# Side-chain replacements in a minibinder against a TerB family protein

A phenylalanine on a loop, with a tryptophan and a pair of prolines nearby, marked one end of the site on this TerB family tellurite resistance protein from Pseudomonadota. The rest was mostly helical, a nonpolar surface bordered by glutamates. The binder was a 63-residue, two-helix design.

Target: MSLDERRKALEDEFFRTKDNENIEKLRAEASAREKLGSLRKVSGISDEKLLGKMIDLGISEETLCAIRLVPMVAVAWADDELHAKEREAILKGAKAYGVEEDSVAYELLNGWLDFKPPASLLDAWSEYIATLKEHLSDEQNEVIKTQIVGRARDIAQSAGGFLGLATISEPEKKIIEQLESVLYTPDNLSPL

Starting binder: QKEKKEKRKLARLLRALFKLFSDWFKQYKESNGDSSSYDRVRKIFEYFERMYEYFERLEEKEE

Computed backbone of the complex, before any changes:
Amino acid sequence: MSLDERRKALEDEFFRTKDNENIEKLRAEASAREKLGSLRKVSGISDEKLLGKMIDLGISEETLCAIRLVPMVAVAWADDELHAKEREAILKGAKAYGVEEDSVAYELLNGWLDFKPPASLLDAWSEYIATLKEHLSDEQNEVIKTQIVGRARDIAQSAGGFLGLATISEPEKKIIEQLESVLYTPDNLSPL
Amino acid sequence: QKEKKEKRKLARLLRALFKLFSDWFKQYKESNGDSSSYDRVRKIFEYFERMYEYFERLEEKEE
């Protein structure tokens, strides 16, 4: 092994590690205001204390975009098939909620509408959201419900109406009920 | 300390979500490696893999 080969290997590893740390650090340092601004735009949340707490808990604009898309994608694949017209309606509906065509969220949504994610994705999302709710106030949870998941029913109704049959299919209804149970506090359910 | 334990639990769950994203990407790549949407999804998942590693380091550092 030559000294040049050893030196290059060390340099490549150093720059790769430094690039990752620098990118994250730059986003935290140079764009603390930008991170809040981006998250505000994506969420519709104006409370800077809530936005700051979300960032502290690891929720970035990209993370929030992915979290918001899981309910939409779950409803889209509820019947195990996705027609082209339904796909169009979902993408159009998502644009109404701030999923712009040049955004990371739009690209992720397209990918998930091209290739069905595993069923375990909704389960993992549900566990995360349920746990997140435990760390937020009731007021913060109401905002999160509205901005993260509150549009899933609207998108399902829009997609069902586009097909010209029932507004919501039975598989879609089950998915929406699962989403709503995660969003409601357990205290509203009577134990039997 | 309580808030640190709760933050770590949320980070672990978020990390699990990122792993599901990454696993989906690997399956997507095997099934759709030549499609035009592949390059867009690849860039997103490379970013999420960096975030996954970041949260993993953060959890180790706080312990």

All structures and changes in binding described here were predicted, not measured. Each variant was made from, and compared with, the best design so far, called the parent.

## K4→D, I44→E and M51→R

Binder I44, on helix 2, lay against target V104, E107 and L108; K4 and M51 had no lasting contacts. Predicted affinity fell, and no reliable pose emerged. A carboxylate at 44 probably suited neither the nonpolar pair nor the acidic E107.

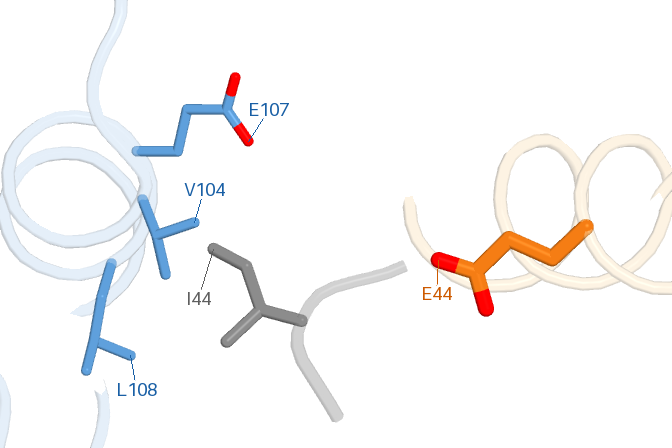
I44→E overlaid on the parent's pose near V104, E107 and L108, with the old side chain gray, the new one orange and target residues blue. In every panel, a dashed line is a polar contact in that particular model; the discussion ignores those that don't recur across predictions.

## L13→K and L20→V

On binder helix 1, L13 touched target E127, Y128 and T131, and L20 touched L121. The pair was predicted to be helpful and became the parent. K13 kept the leucine's neighbors and added a salt bridge to E127, plausibly because lysine offers a hydrocarbon stem with a charged tip. V20 met P118 and L121, and binder K9 paired with target E134.

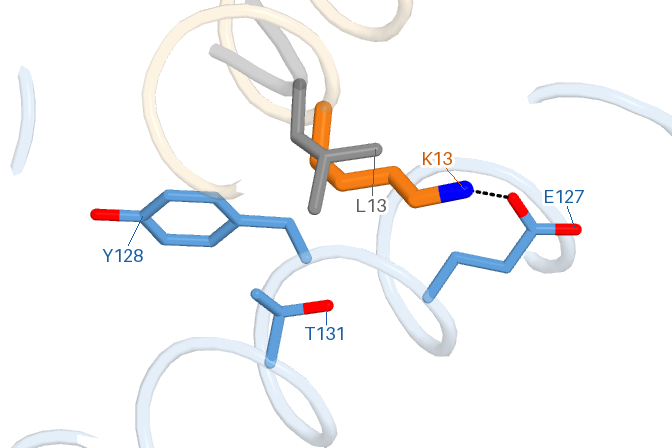
L13→K with target E127, Y128 and T131.

## W24→R, I44→G and Y47→W

Binder W24 nestled among target G111, W112, F115, P117 and P118, hydrogen-bonding to the F115 backbone. I44 touched V104, while Y47 touched E62 and hydrogen-bonded to S60. By the model, this variant was far less likely to bind, and it had no dependable pose. Losing the indole, the isoleucine side chain or the tyrosine hydroxyl could each have contributed.

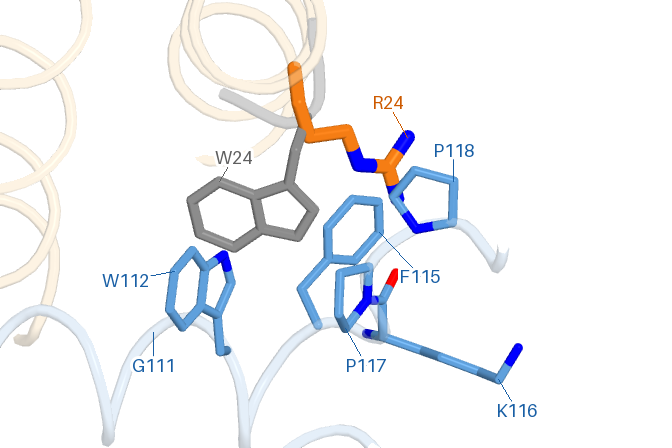
W24→R overlaid on the parent's pose, beside target G111, W112 and F115 through P118.

## L17→G, V20→A and F55→H

Binder L17 rested on target A124 and W125, and V20 on P118 and L121; F55 made no regular contact. Predicted affinity dropped sharply, leaving no trustworthy pose. Shrinking both aliphatic residues probably left a gap, and glycine also tends to destabilize helices.

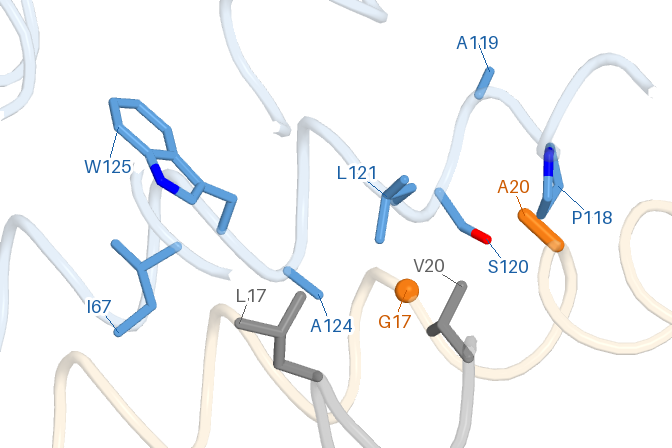
L17→G and V20→A overlaid on the parent's pose, near target P118, L121, A124 and W125.

## L14→E and S31→D

Binder L14 leaned on target Y128, and S31 grazed F115. The replacements were computed to be unfavorable. E14 hydrogen-bonded to T63 and still met Y128, while D31 only grazed F115. Binder W24 shifted its backbone partner from F115 to K116, and Y47 lost its bond to S60. The new hydrogen bond may not have repaid the cost of placing a charge beside Y128.

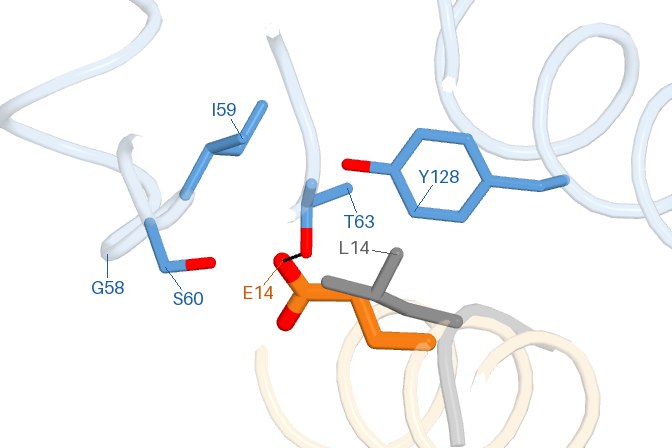
L14→E with target G58, I59, S60, T63 and Y128.

## E6→R and S37→Y

Binder E6 brushed target H135, and S37, on helix 2, had no steady partner. Predicted affinity rose, and both replacements were carried forward. R6 hydrogen-bonded to the E134 backbone and, through its own backbone, to H135. Y37 lightly touched E107, N110 and G111, and binder F45 reached W112. The longer side chains seem to have extended the interface at both ends.

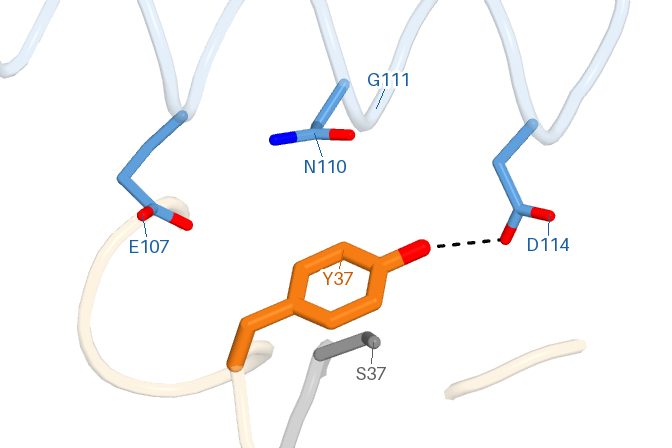
S37→Y with target E107, N110, G111 and D114.

## V41→F and M51→R

Binder V41 touched target E107, whereas M51 had no persistent contact. Together the replacements were predicted to be harmful. Neither new residue engaged the target, so the bulkier ring at 41 may simply have fitted less well than valine.

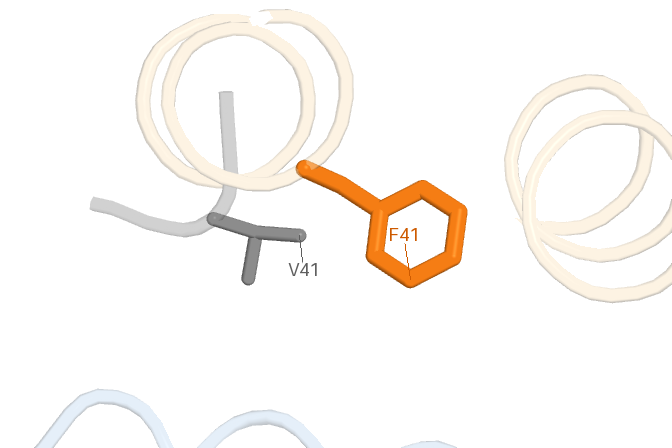
V41→F with the parent overlaid on the variant's pose and no target residue close enough to draw.

## L10→V and R40→I

Binder L10 sat among target L57, Y128, T131, L132 and H135, and R40 formed a salt bridge with E107. The computed effect was strongly unfavorable, with no convincing pose. Valine may have underfilled the pocket, and isoleucine could not replace the charge pair.

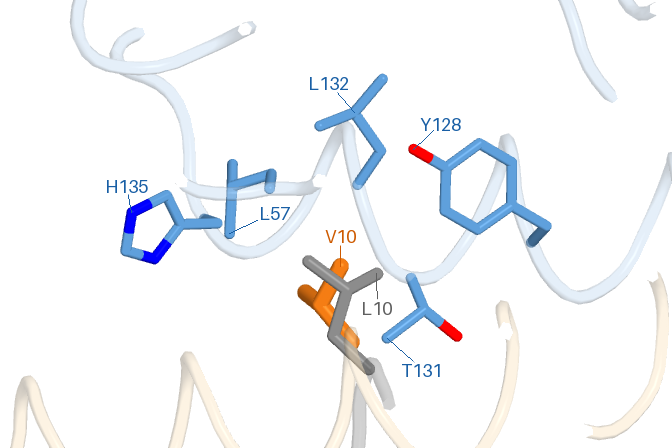
L10→V with target L57, Y128, T131, L132 and H135.

## L14→I and F45→Y

Binder L14 contacted target Y128, and F45 lay on L108 and W112. Predicted affinity fell steeply. I14 touched T63 and Y128, but Y45 lost its hold on the target, and binder L17 parted from Y128. A hydroxyl may have been unwelcome on that nonpolar patch, though altered branching at 14 could also have mattered.

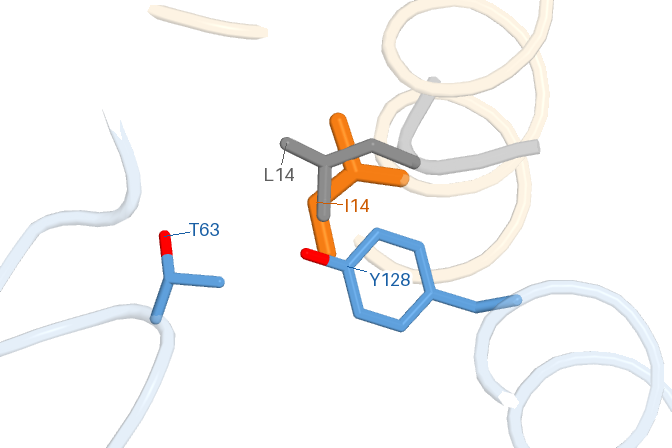
L14→I with target T63 and Y128.

## L14→V and V20→T

Binder L14 again started against target Y128, with V20 against P118, S120 and L121. The model made binding much less likely and gave no reliable pose. Valine shortened the reach at 14, while threonine put a hydroxyl in place of a methyl at 20; either could have loosened the packing.

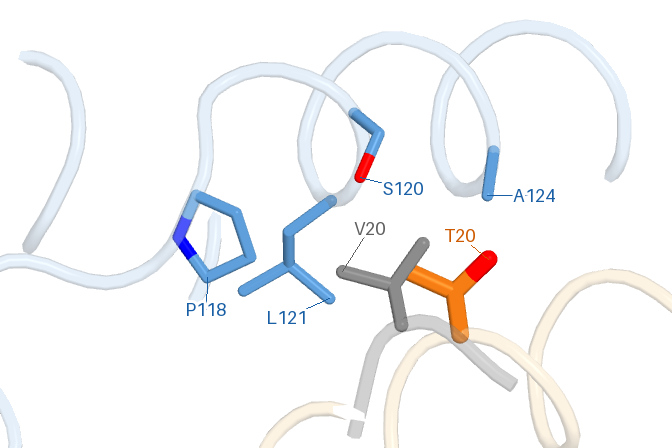
V20→T with target P118, S120, L121 and A124.

## F18→L and I44→K

Binder F18 touched target T63, and I44 touched E62 and V104. This pair was computed to be unfavorable. L18 no longer reached the target. K44 lay against V104 and E107 without a salt bridge, and binder R40 lost its own bridge to E107, despite a new bond from binder Y28 to target D114. With either charge tried at 44, a nonpolar residue looked the better fit.

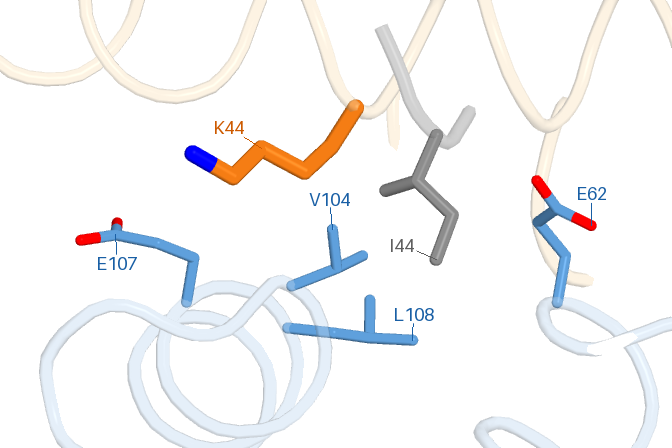
I44→K with target E62, V104, E107 and L108.

## L17→R and F48→Y

Binder L17 lay against target A124, W125 and Y128, and F48 against E62 and A66. The replacements were predicted to be very harmful, and no credible pose remained. Both probably brought polar groups into tightly packed surroundings.

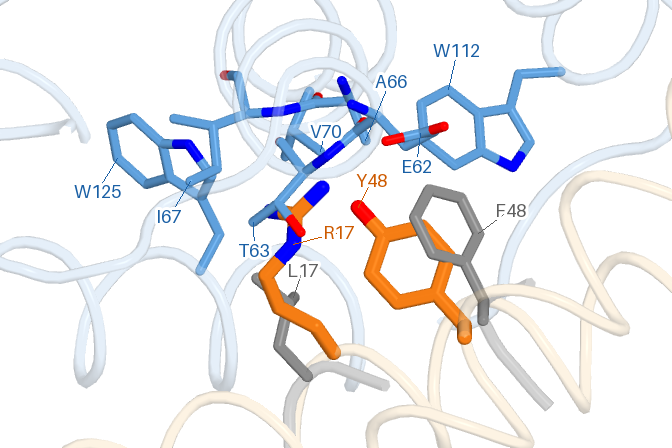
L17→R and F48→Y overlaid on the parent's pose, near target E62, T63, A66, W112 and W125.

## L10→I, D39→K and M51→R

Binder L10 occupied the pocket of target L57, Y128, T131, L132 and H135; D39 and M51 had no stable partners. By the model, this variant was more likely to bind, and it became the parent. I10 kept the same neighbors, while K39 and R51 stayed out of contact. Binder L14 gained G58, and F45 lost W112. These contacts did not explain the gain, though added positive charge may have suited the acidic target.

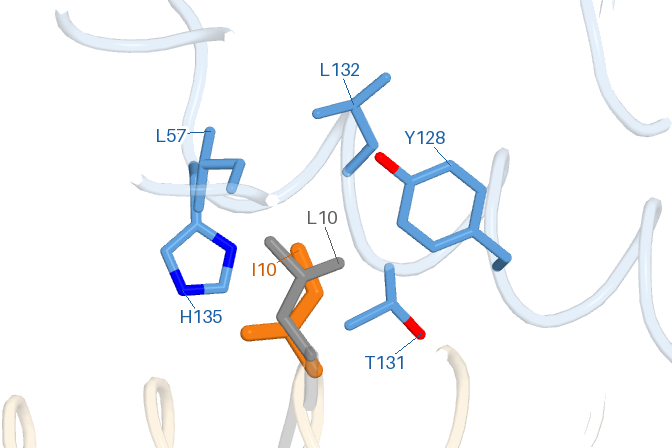
L10→I with target L57, Y128, T131, L132 and H135.

## E3→K and K7→D

Near the start of binder helix 1, E3 had no steady contact, and K7 skimmed target D56 and H135. The pair was predicted to be harmless but no improvement, so the parent stayed. K3 found no partner and D7 brushed only H135, consistent with both being peripheral.

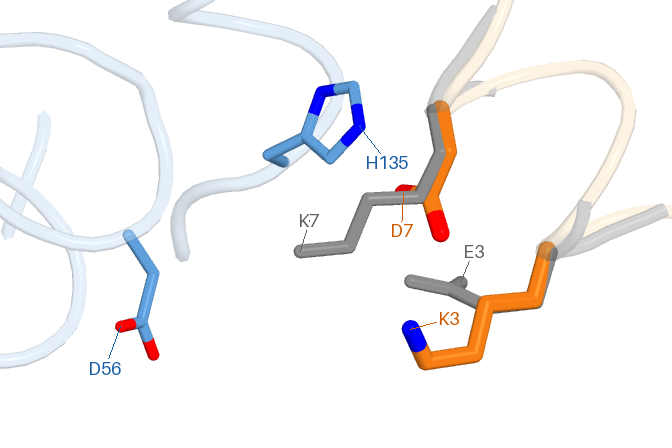
E3→K and K7→D with target D56 and H135.

## E3→K and D34→K

Neither binder E3 nor D34, in the loop between the helices, was in regular contact with the target. Predicted affinity fell greatly. Neither lysine engaged the target, and binder Y37 and F48 even gained contacts with N110 and L108, so the interface offered no explanation. D34 may have supported the binder's own loop, but it was never replaced alone.

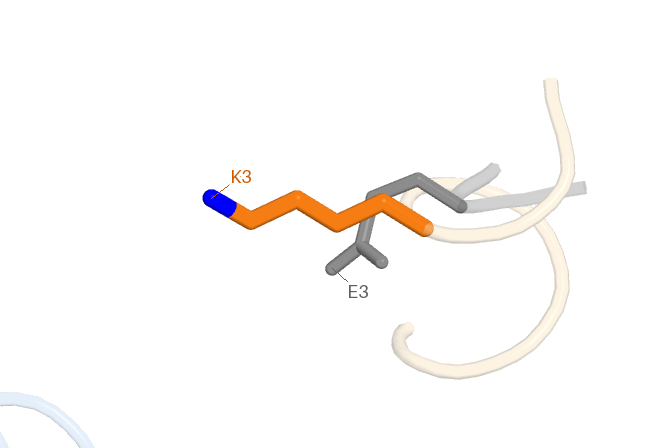
E3→K, with no target residue close enough to draw.

## The final design

The best design carried E6→R, L10→I, L13→K, L20→V, S37→Y, D39→K and M51→R. It was predicted to bind far better than the start, with a confidently modelled interface.

Final binder: QKEKKRKRKIARKLRALFKVFSDWFKQYKESNGDSSYYKRVRKIFEYFERRYEYFERLEEKEE

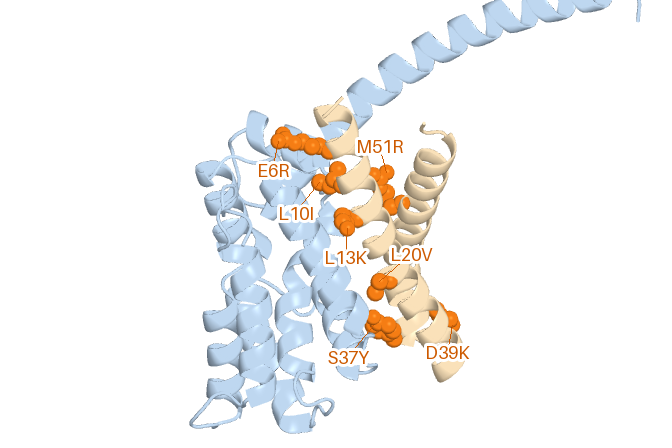
The final complex, with the target pale blue, the binder pale orange and side chains differing from the start as orange spheres.

## What this target wants

Replacements always came in groups, so preferences at single positions remain inferences. The predictions favor a nonpolar stripe along binder helix 1: isoleucine or leucine at 10, leucine at 14 and 17, valine at 20, phenylalanine at 18 and 21, and tryptophan at 24 against the target's F115 loop. On helix 2 they favor keeping V41, I44, F45 and F48, with Y47 bonded to target S60.

At the rim, they favor long basic side chains at binder 9, 13 and 40, paired with target E134, E127 and E107, along with R6 and Y37 reaching the target backbone. They argue against charges or hydroxyls at the nonpolar positions, against shrinking those side chains further, and against assuming that added positive charge is safe wherever a residue misses the target.